Student: What surface does this antibody Fv cover on the LtfC/p132/Gp6 beta-sandwich domain-containing protein from Nocardia?

The target sequence is: MAESCCTPLVTGSGNAPGELRVNVVCGDPINLSFRRCGGWPGDTTATLRLAHPWDWSATIAGTIVGEYLTFHIPPDDARQIPRDAVASIHLEHPGVDPYTWLSGRVHHRGGCC

The starting design is: VH: QVQLVQSGAEVKKPGASVKVSCKASGYTFDDYNIEWVRQAPRQGLEWMGEIIIYKDTTRLNQKFKDRVTMTRDTSTSTVYMELSSLRSEDTAVYYCARGTLEYGMDYWGQGTLVTVSS VL: DIVMTQTPLSLSVTPGQPASISCRSSQSLLFLGWGNLNYWYLHKPGQPPQLLIYEASNRYSGVPDRFSGSGSGTDFTLKISRVEAEDVGVYYCMQAGQLPLTFGGGTKVEIK

Predicted complex (target, then binder):
Amino acid sequence: MAESCCTPLVTGSGNAPGELRVNVVCGDPINLSFRRCGGWPGDTTATLRLAHPWDWSATIAGTIVGEYLTFHIPPDDARQIPRDAVASIHLEHPGVDPYTWLSGRVHHRGGCC
Amino acid sequence: QVQLVQSGAEVKKPGASVKVSCKASGYTFDDYNIEWVRQAPRQGLEWMGEIIIYKDTTRLNQKFKDRVTMTRDTSTSTVYMELSSLRSEDTAVYYCARGTLEYGMDYWGQGTLVTVSS
Amino acid sequence: DIVMTQTPLSLSVTPGQPASISCRSSQSLLFLGWGNLNYWYLHKPGQPPQLLIYEASNRYSGVPDRFSGSGSGTDFTLKISRVEAEDVGVYYCMQAGQLPLTFGGGTKVEIK
Repeated sequence: MAESCCTPLVTGSGNAPGELRVNVVCGDPINLSFRRCGGWPGDTTATLRLAHPWDWSATIAGTIVGEYLTFHIPPDDARQIPRDAVASIHLEHPGVDPYTWLSGRVHHRGGCC
Repeated sequence: QVQLVQSGAEVKKPGASVKVSCKASGYTFDDYNIEWVRQAPRQGLEWMGEIIIYKDTTRLNQKFKDRVTMTRDTSTSTVYMELSSLRSEDTAVYYCARGTLEYGMDYWGQGTLVTVSS
Repeated sequence: DIVMTQTPLSLSVTPGQPASISCRSSQSLLFLGWGNLNYWYLHKPGQPPQLLIYEASNRYSGVPDRFSGSGSGTDFTLKISRVEAEDVGVYYCMQAGQLPLTFGGGTKVEIK
């Protein structure tokens, strides 16, 4: 059985975020999917933040169904993400202070946008 | 192998305009921005603005926005910076540089001296 | 605009001795996902500026390891562990945390 397929959950403030990589492919939506074996803590909320230091940001709410946390960005919105943007996923669980779970850079693939 | 080659020195009178060219080679032109930085005699470096090549849009230092125009010609991999209504304090060496947020300005042109005198 | 304050204005250094240049920004340059948006350049006589350090502490390709950058937030330092004759020039820090991009006033390094 694939007992090792699951995303580990690092909880609590003060821990360094795990690595996040977001690829923007010209013309495509962005779909991120994260699986946690045994499911996510009840009433967990998740937010994907995208930001550029000079005047741009966007926030996308995550959807949890079963063991899967997903984020969806339609093609028209994905096109608006500037080069050199950063991404972070923020989690909030009942009884736990909010924290940054994953962070990293946005990478653009293909030059058409 | 990355190279930025600028047009030659210019002497101008106050009130005139100058257009400096910057030809890029050795990399994919659309993948980087081009920055413009100047240095007046005995002064520090001053950022004038950038052109975002793939979008053909600019971000300009507010100090210069009414007097500076940046354009590009993708067929020749060349950027142009035009500064109008020249004053004596515009006498400087003008540099183009290739830019990203990660590395800043990693490759620079050789510089173009613009002298504004009566 | 973010003001970058460099000290000292000049250094006269015996060859082989260390040098240290300080740069302070008027606002934090720390940005999540990128770290500190601070850069160091050397402007040698007769040459265009050259990049030494990017994102506060990373040496650019081809830069000798005697150069190192450190710092976070508003305080940044460039160190040269052993100054050589070829290191003469004016050193500039730069910030990319906010437009316009701004440079420090420069630090002239000389050999005595």

Tutor: It covers loop residues Pro53, Trp54, Arg83 and Asp84, plus strand residues including Val86 and Arg105. All structures and binding outcomes here are computed, not measured. Binder residues are labelled VH or VL, and the rest are the target's. Numbering is sequential along each chain.

Student: The backbone of VL Ala96 hydrogen-bonds to Trp54. Should I expect VL Ala96→Gly to leave binding intact, or change it?

Tutor: Expect a change for the worse. The variant cannot be placed reliably, so contacts offer no explanation, though glycine may loosen the loop.

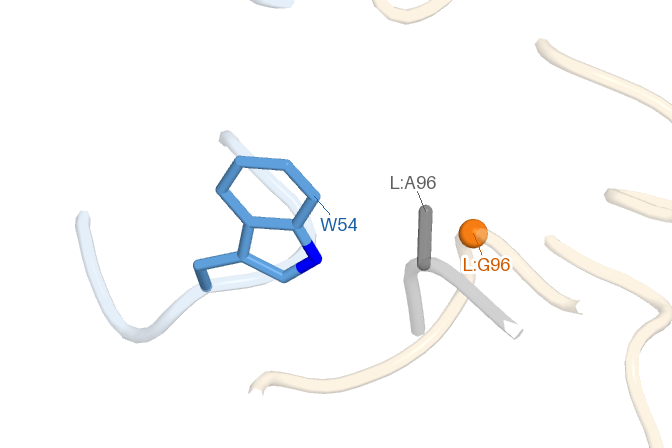
VL Ala96→Gly beside Trp54, with the old side chain gray, the new orange and the target blue. Each close-up shows one of several predicted models, with close polar atoms joined by dashes; a bond that most other predictions lack is treated as absent in the text.

Student: VH Tyr54 rests against Arg83 and Cys113. Would VH Tyr54→Phe bind less well than the start?

Tutor: Yes, it is predicted to, so the start remains the current lead. The hydroxyl may matter, but this placement is also too uncertain to tell.

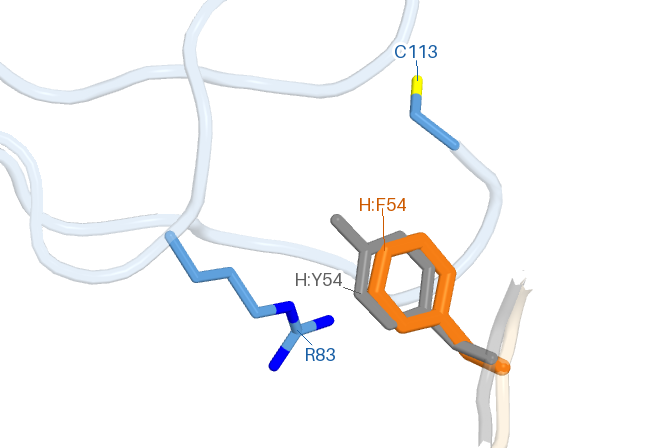
VH Tyr54→Phe overlaid on the earlier pose, with Arg83 and Cys113.

Student: VH Glu50 grazes Trp54, VH Ile52 has no consistent contact, and VL Gly97 brushes Pro53 and Trp54. Following VH Glu50→Phe, VH Ile52→Val and VL Gly97→Val, how does binding compare?

Tutor: Predicted binding is better, and this becomes the current lead. VH Phe50 settles against Trp54 as VH Arg59 leaves it, while neither valine adds contacts. Aromatic packing may help, but no swap is isolated.

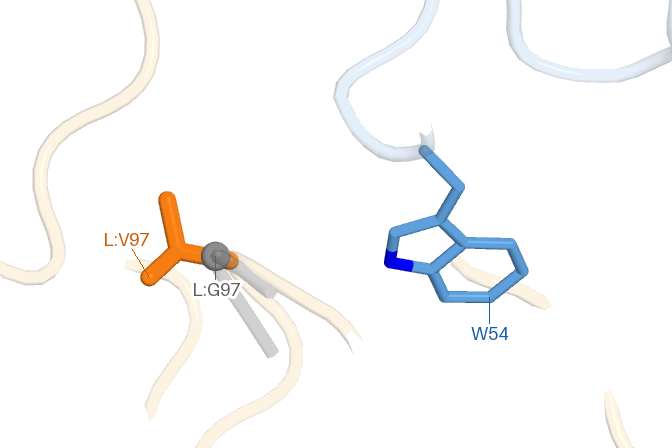
VL Gly97→Val beside Trp54.

Student: VL Gly33's backbone hydrogen-bonds to Arg105, while VL Trp34 touches Arg105 and Asp84, bonding to the latter's backbone. How does binding shift with VL Gly33→Asp, VL Trp34→Phe and, against Trp54, VH Phe50→Glu?

Tutor: Computed binding hardly shifts, so none is kept. VL Asp33 forms a salt bridge with Arg49 and a hydrogen bond with Thr100, VL Phe34 covers Val86, Ala87 and Ser88, and VH Glu50 stays against Trp54. Losses, including VH Asp31's salt bridge to Arg83, may offset the gains.

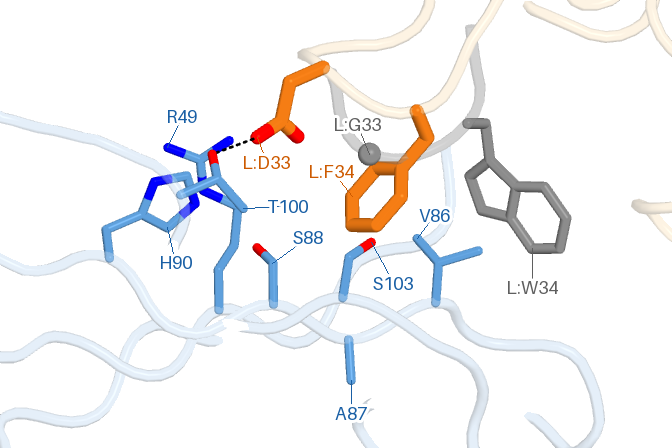
VL Trp34→Phe and VL Gly33→Asp, with Arg49, Val86, Ser88 and Thr100.

Student: VH Thr100 skims Asp84, VL Gly33 bonds to Arg105, and VL Leu101 lies against Trp54. Would VH Thr100→Ser, VL Gly33→Asp and VL Leu101→Pro be a gain or a loss?

Tutor: A predicted loss. The new residues only graze Asp84, Thr100 and Trp54, respectively, and VL Trp34 trades Asp84 for Gly104. The lost hydrogen bonds may contribute.

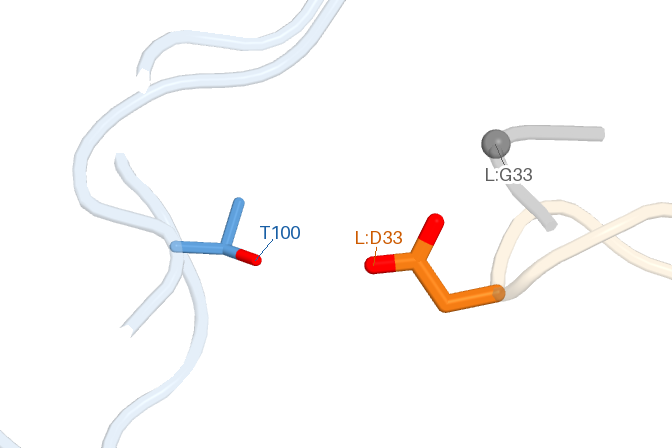
VL Gly33→Asp beside Thr100.

Student: VH Phe50 contacts Trp54, while VL Gly35 has no regular partner. Describe binding with VH Phe50→Glu and VL Gly35→Leu.

Tutor: It is modelled as tighter, and both swaps enter the current lead. VL Leu35 reaches Val86, VH Glu50 and VH Arg59 lie against Trp54, and VH Lys55 pairs with Asp55, although VL Gly33 and VL Trp34 lose their earlier hydrogen bonds. Covering nonpolar Val86 with leucine plausibly helps, but the swaps come together and several contacts move.

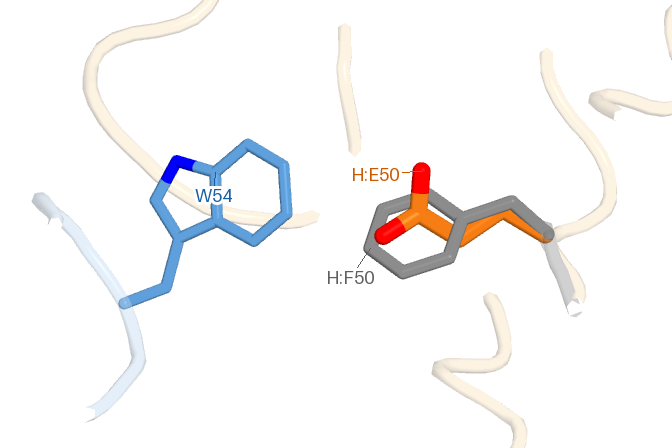
VH Phe50→Glu beside Trp54.

Student: VL Glu55 salt-bridges Arg105, VL Ala96 bonds to Trp54 through its backbone, and VL Gln98 brushes that ring. Should VL Glu55→Lys, VL Ala96→Met and VL Gln98→Tyr leave binding intact?

Tutor: Roughly intact, by prediction, and the current lead stands. VL Met96 leans on Trp54 and VL Tyr98 grazes it, while Arg105 loses its bridges to both VL Glu55 and VH Glu102. Perhaps new packing compensates, or those bridges contribute little.

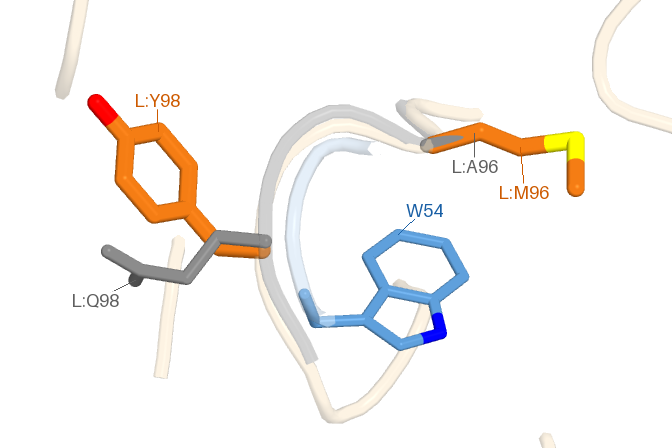
VL Ala96→Met and VL Gln98→Tyr beside Trp54.

Student: VL Leu99 also sits against Trp54. Would VL Leu99→Phe bind less well than the current lead?

Tutor: Yes, less well in the prediction. Phenylalanine still meets Trp54, so its larger, flat ring presumably fits this spot less comfortably.

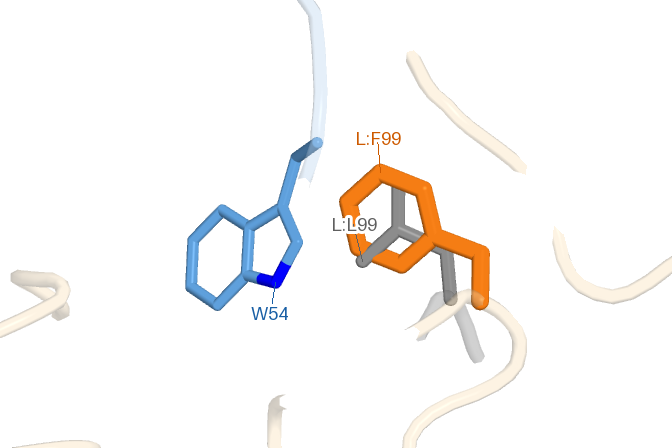
VL Leu99→Phe beside Trp54.

Student: VH Glu50 lies against Trp54. Following VH Glu50→Ser, how does the binder compare?

Tutor: It is expected to bind comparably, and glutamate stays. Serine makes no lasting contact, suggesting that this bit of packing is dispensable.

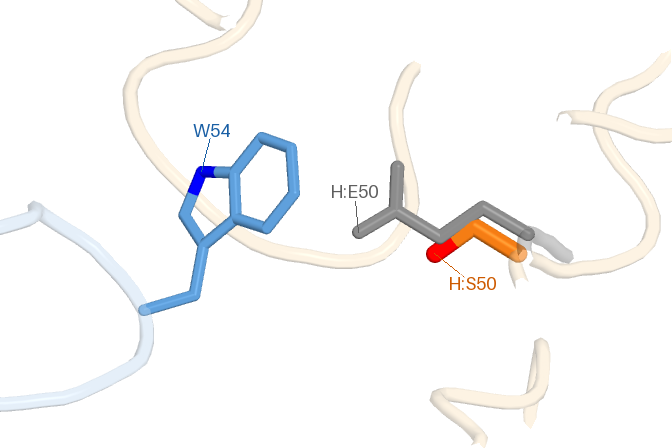
VH Glu50→Ser beside Trp54.

Student: VL Gln98 skims Trp54 and VL Leu99 presses on it. How does binding shift, if at all, with VL Gln98→Leu and VL Leu99→Ile?

Tutor: No real shift is predicted, and neither is kept. Both contacts persist. Isoleucine matches leucine's size, which may be why it is tolerated where phenylalanine is not.

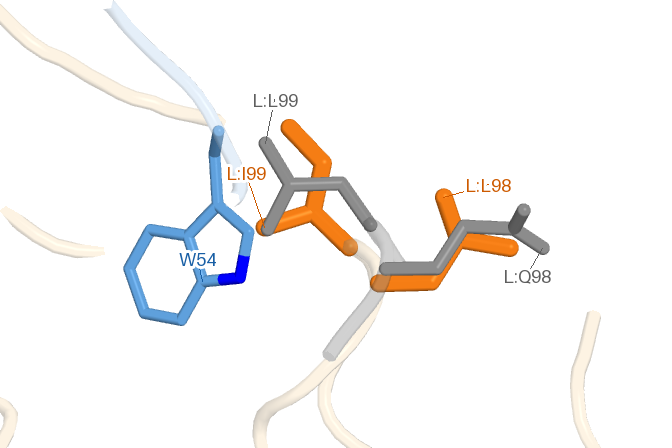
VL Leu99→Ile and VL Gln98→Leu beside Trp54.

Student: VH Leu101 touches Pro53 and Asp84, with a backbone hydrogen bond to Asp84. VL Gln98 brushes Trp54, and VL Leu101 rests on it. Would VH Leu101→Val, VL Gln98→Tyr and VL Leu101→Phe be a gain or a loss?

Tutor: A computed loss. VH Val101 keeps those contacts and adds His52, VL Tyr98 has no consistent contact, and VL Phe101 still meets Trp54. The contacts do not explain it, though another ring beside Trp54 may fit poorly.

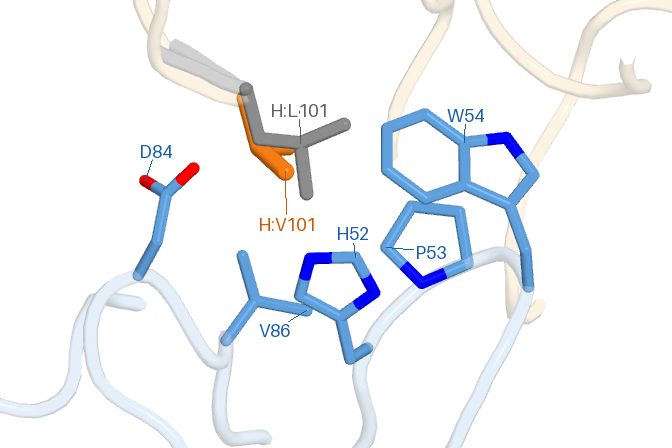
VH Leu101→Val with His52, Pro53 and Asp84.

Student: VL Trp34 now spans Val86, Ser88, Thr100, Ser103 and Gly104, hydrogen-bonding to Ser88. VL Asn38 has no stable contact, and VL Leu99 meets Trp54. Describe binding with VL Trp34→Tyr, VL Asn38→Leu and VL Leu99→Ile.

Tutor: It is predicted to be weaker. VL Tyr34 bonds to Ala87's backbone but covers only Ser88 and Ser103, while VL Ile99 stays on Trp54. The smaller ring is a plausible cause, though VL Leu38, still off the target, could disturb its own loop.

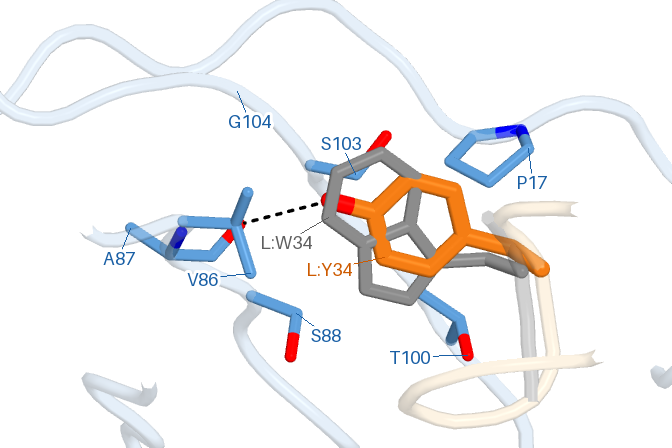
VL Trp34→Tyr with Val86, Ala87, Ser88 and Ser103.

Student: VH Asp30 grazes Arg83, VL Val97 brushes Pro53 and Trp54, and VL Leu101 lies against Trp54. Should VH Asp30→Leu, VL Val97→Leu and VL Leu101→Pro change binding?

Tutor: They leave modelled binding about intact and are not carried forward. Both leucines remain peripheral, and this time VL Pro101 nestles against Trp54. VH Trp47 gains Trp54 and VH Arg59 bonds to His52, perhaps balancing the lost bridge from VH Lys55 to Asp55.

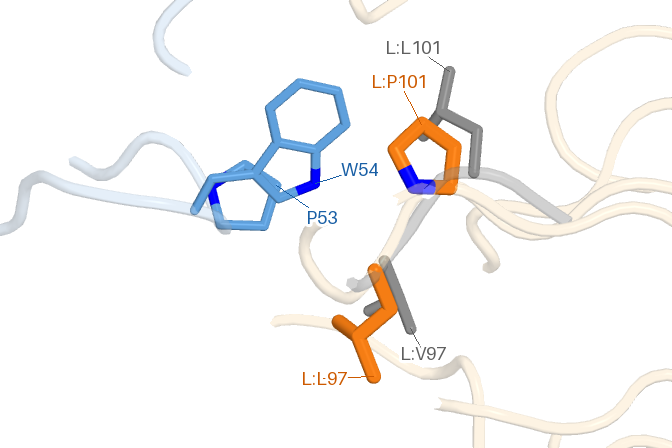
VL Val97→Leu and VL Leu101→Pro with Pro53 and Trp54.

Student: VH Tyr54 rests on Arg83, and VL Phe31 covers Ala51, His52, Pro53 and Val86. Would VH Tyr54→Leu with VL Phe31→Met bind less well?

Tutor: Yes, that is the prediction. Methionine keeps the same partners, but leucine scarcely reaches Arg83. VH Lys55's salt bridge and VL Trp34's bond to Ser88 also go. A flat ring may suit arginine's planar end better, though either swap could be responsible.

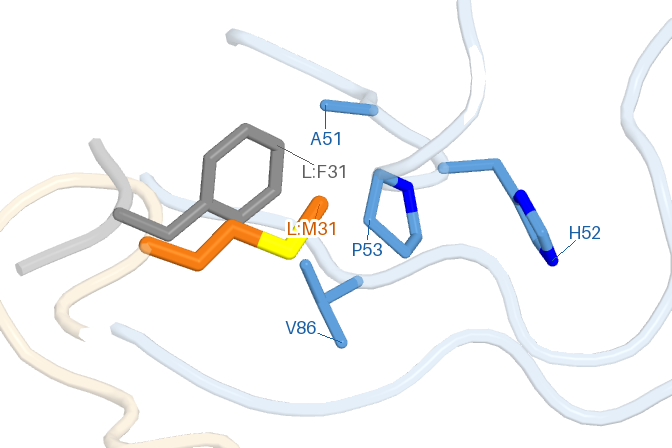
VL Phe31→Met with Ala51, His52, Pro53 and Val86.

Student: VH Tyr54 meets Arg83, VH Arg59 touches Trp54 and salt-bridges Asp55, and VL Glu55 pairs with Arg105. Following VH Tyr54→Leu, VH Arg59→Gln and VL Glu55→Asp, how does binding compare?

Tutor: Predicted binding is far worse than the current lead's. VL Asp55 keeps Arg105, but VH Leu54 loses Arg83 and VH Gln59 only skims Trp54. The target's Asp55 loses its bridges, and VL Trp34 leaves Ser88. Weakening several patches together probably explains the large drop.

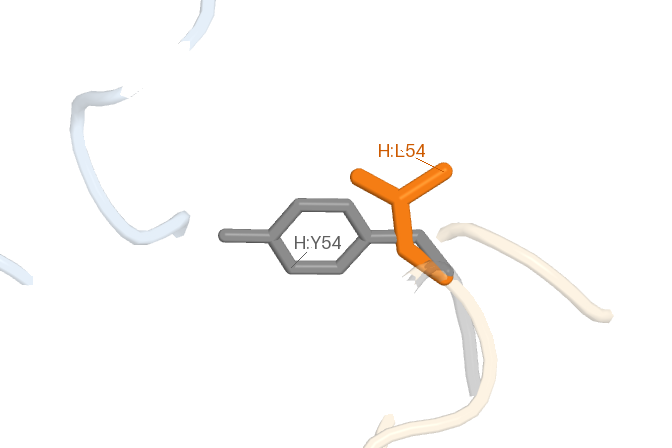
VH Tyr54→Leu, with no target residue near enough to draw.

Student: With VH Arg59 against Trp54 and paired with Asp55, would VH Arg59→Phe alone be a gain or a loss?

Tutor: A predicted gain, making this the current lead. Phenylalanine gives up the salt bridge but lies against both residues. VH Glu50 now hydrogen-bonds to Trp54, and VL Ala96 trades its own bond there for packing. Better enclosure of the tryptophan seems to outweigh the lost charge pair.

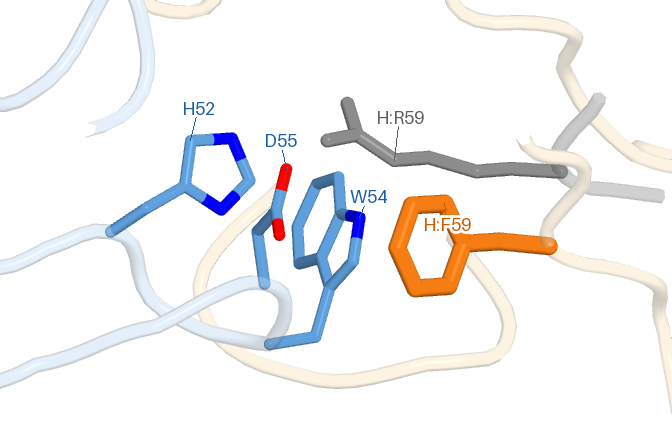
VH Arg59→Phe with His52, Trp54 and Asp55.

Student: Which design is best overall?

Tutor: The one from that trial, which has a confidently modelled interface and is predicted to bind far better than the start. It carries VH Ile52→Val, VH Arg59→Phe, VL Gly35→Leu and VL Gly97→Val, with VH Glu50 restored.

Its sequence is: VH: QVQLVQSGAEVKKPGASVKVSCKASGYTFDDYNIEWVRQAPRQGLEWMGEIVIYKDTTFLNQKFKDRVTMTRDTSTSTVYMELSSLRSEDTAVYYCARGTLEYGMDYWGQGTLVTVSS VL: DIVMTQTPLSLSVTPGQPASISCRSSQSLLFLGWLNLNYWYLHKPGQPPQLLIYEASNRYSGVPDRFSGSGSGTDFTLKISRVEAEDVGVYYCMQAVQLPLTFGGGTKVEIK

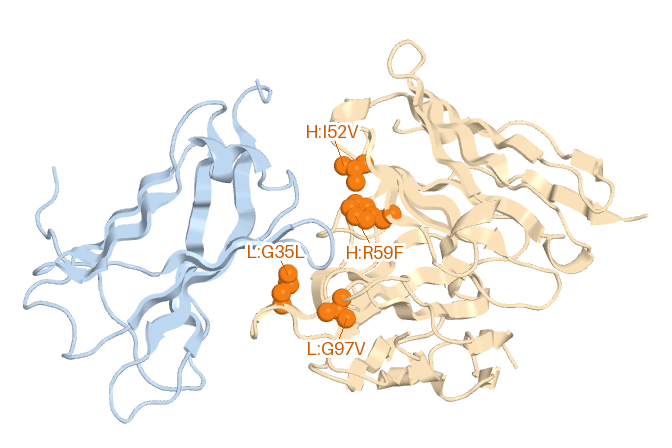
The final complex, with the target pale blue, the binder pale orange and changed side chains as orange spheres.

Student: So what does this target want from a binder?

Tutor: The predictions favor a fitted, largely nonpolar pocket around Trp54, with an aromatic ring at VH 59 and medium aliphatic side chains at VL 99 and VL 101. They favor covering Pro53, Val86 and the nearby strands with VH Leu101, VL Phe31, VL Leu35 and the broad ring of VL Trp34, while VH Tyr54 rests on Arg83. Acidic side chains face Arg83 and Arg105, and VH Lys55 faces Asp55, though individual salt bridges appear negotiable.

They disfavor glycine at VL 96, phenylalanine at VL 99, and every tried variant that replaces VH Tyr54. Preferences drawn from combined swaps remain the least certain.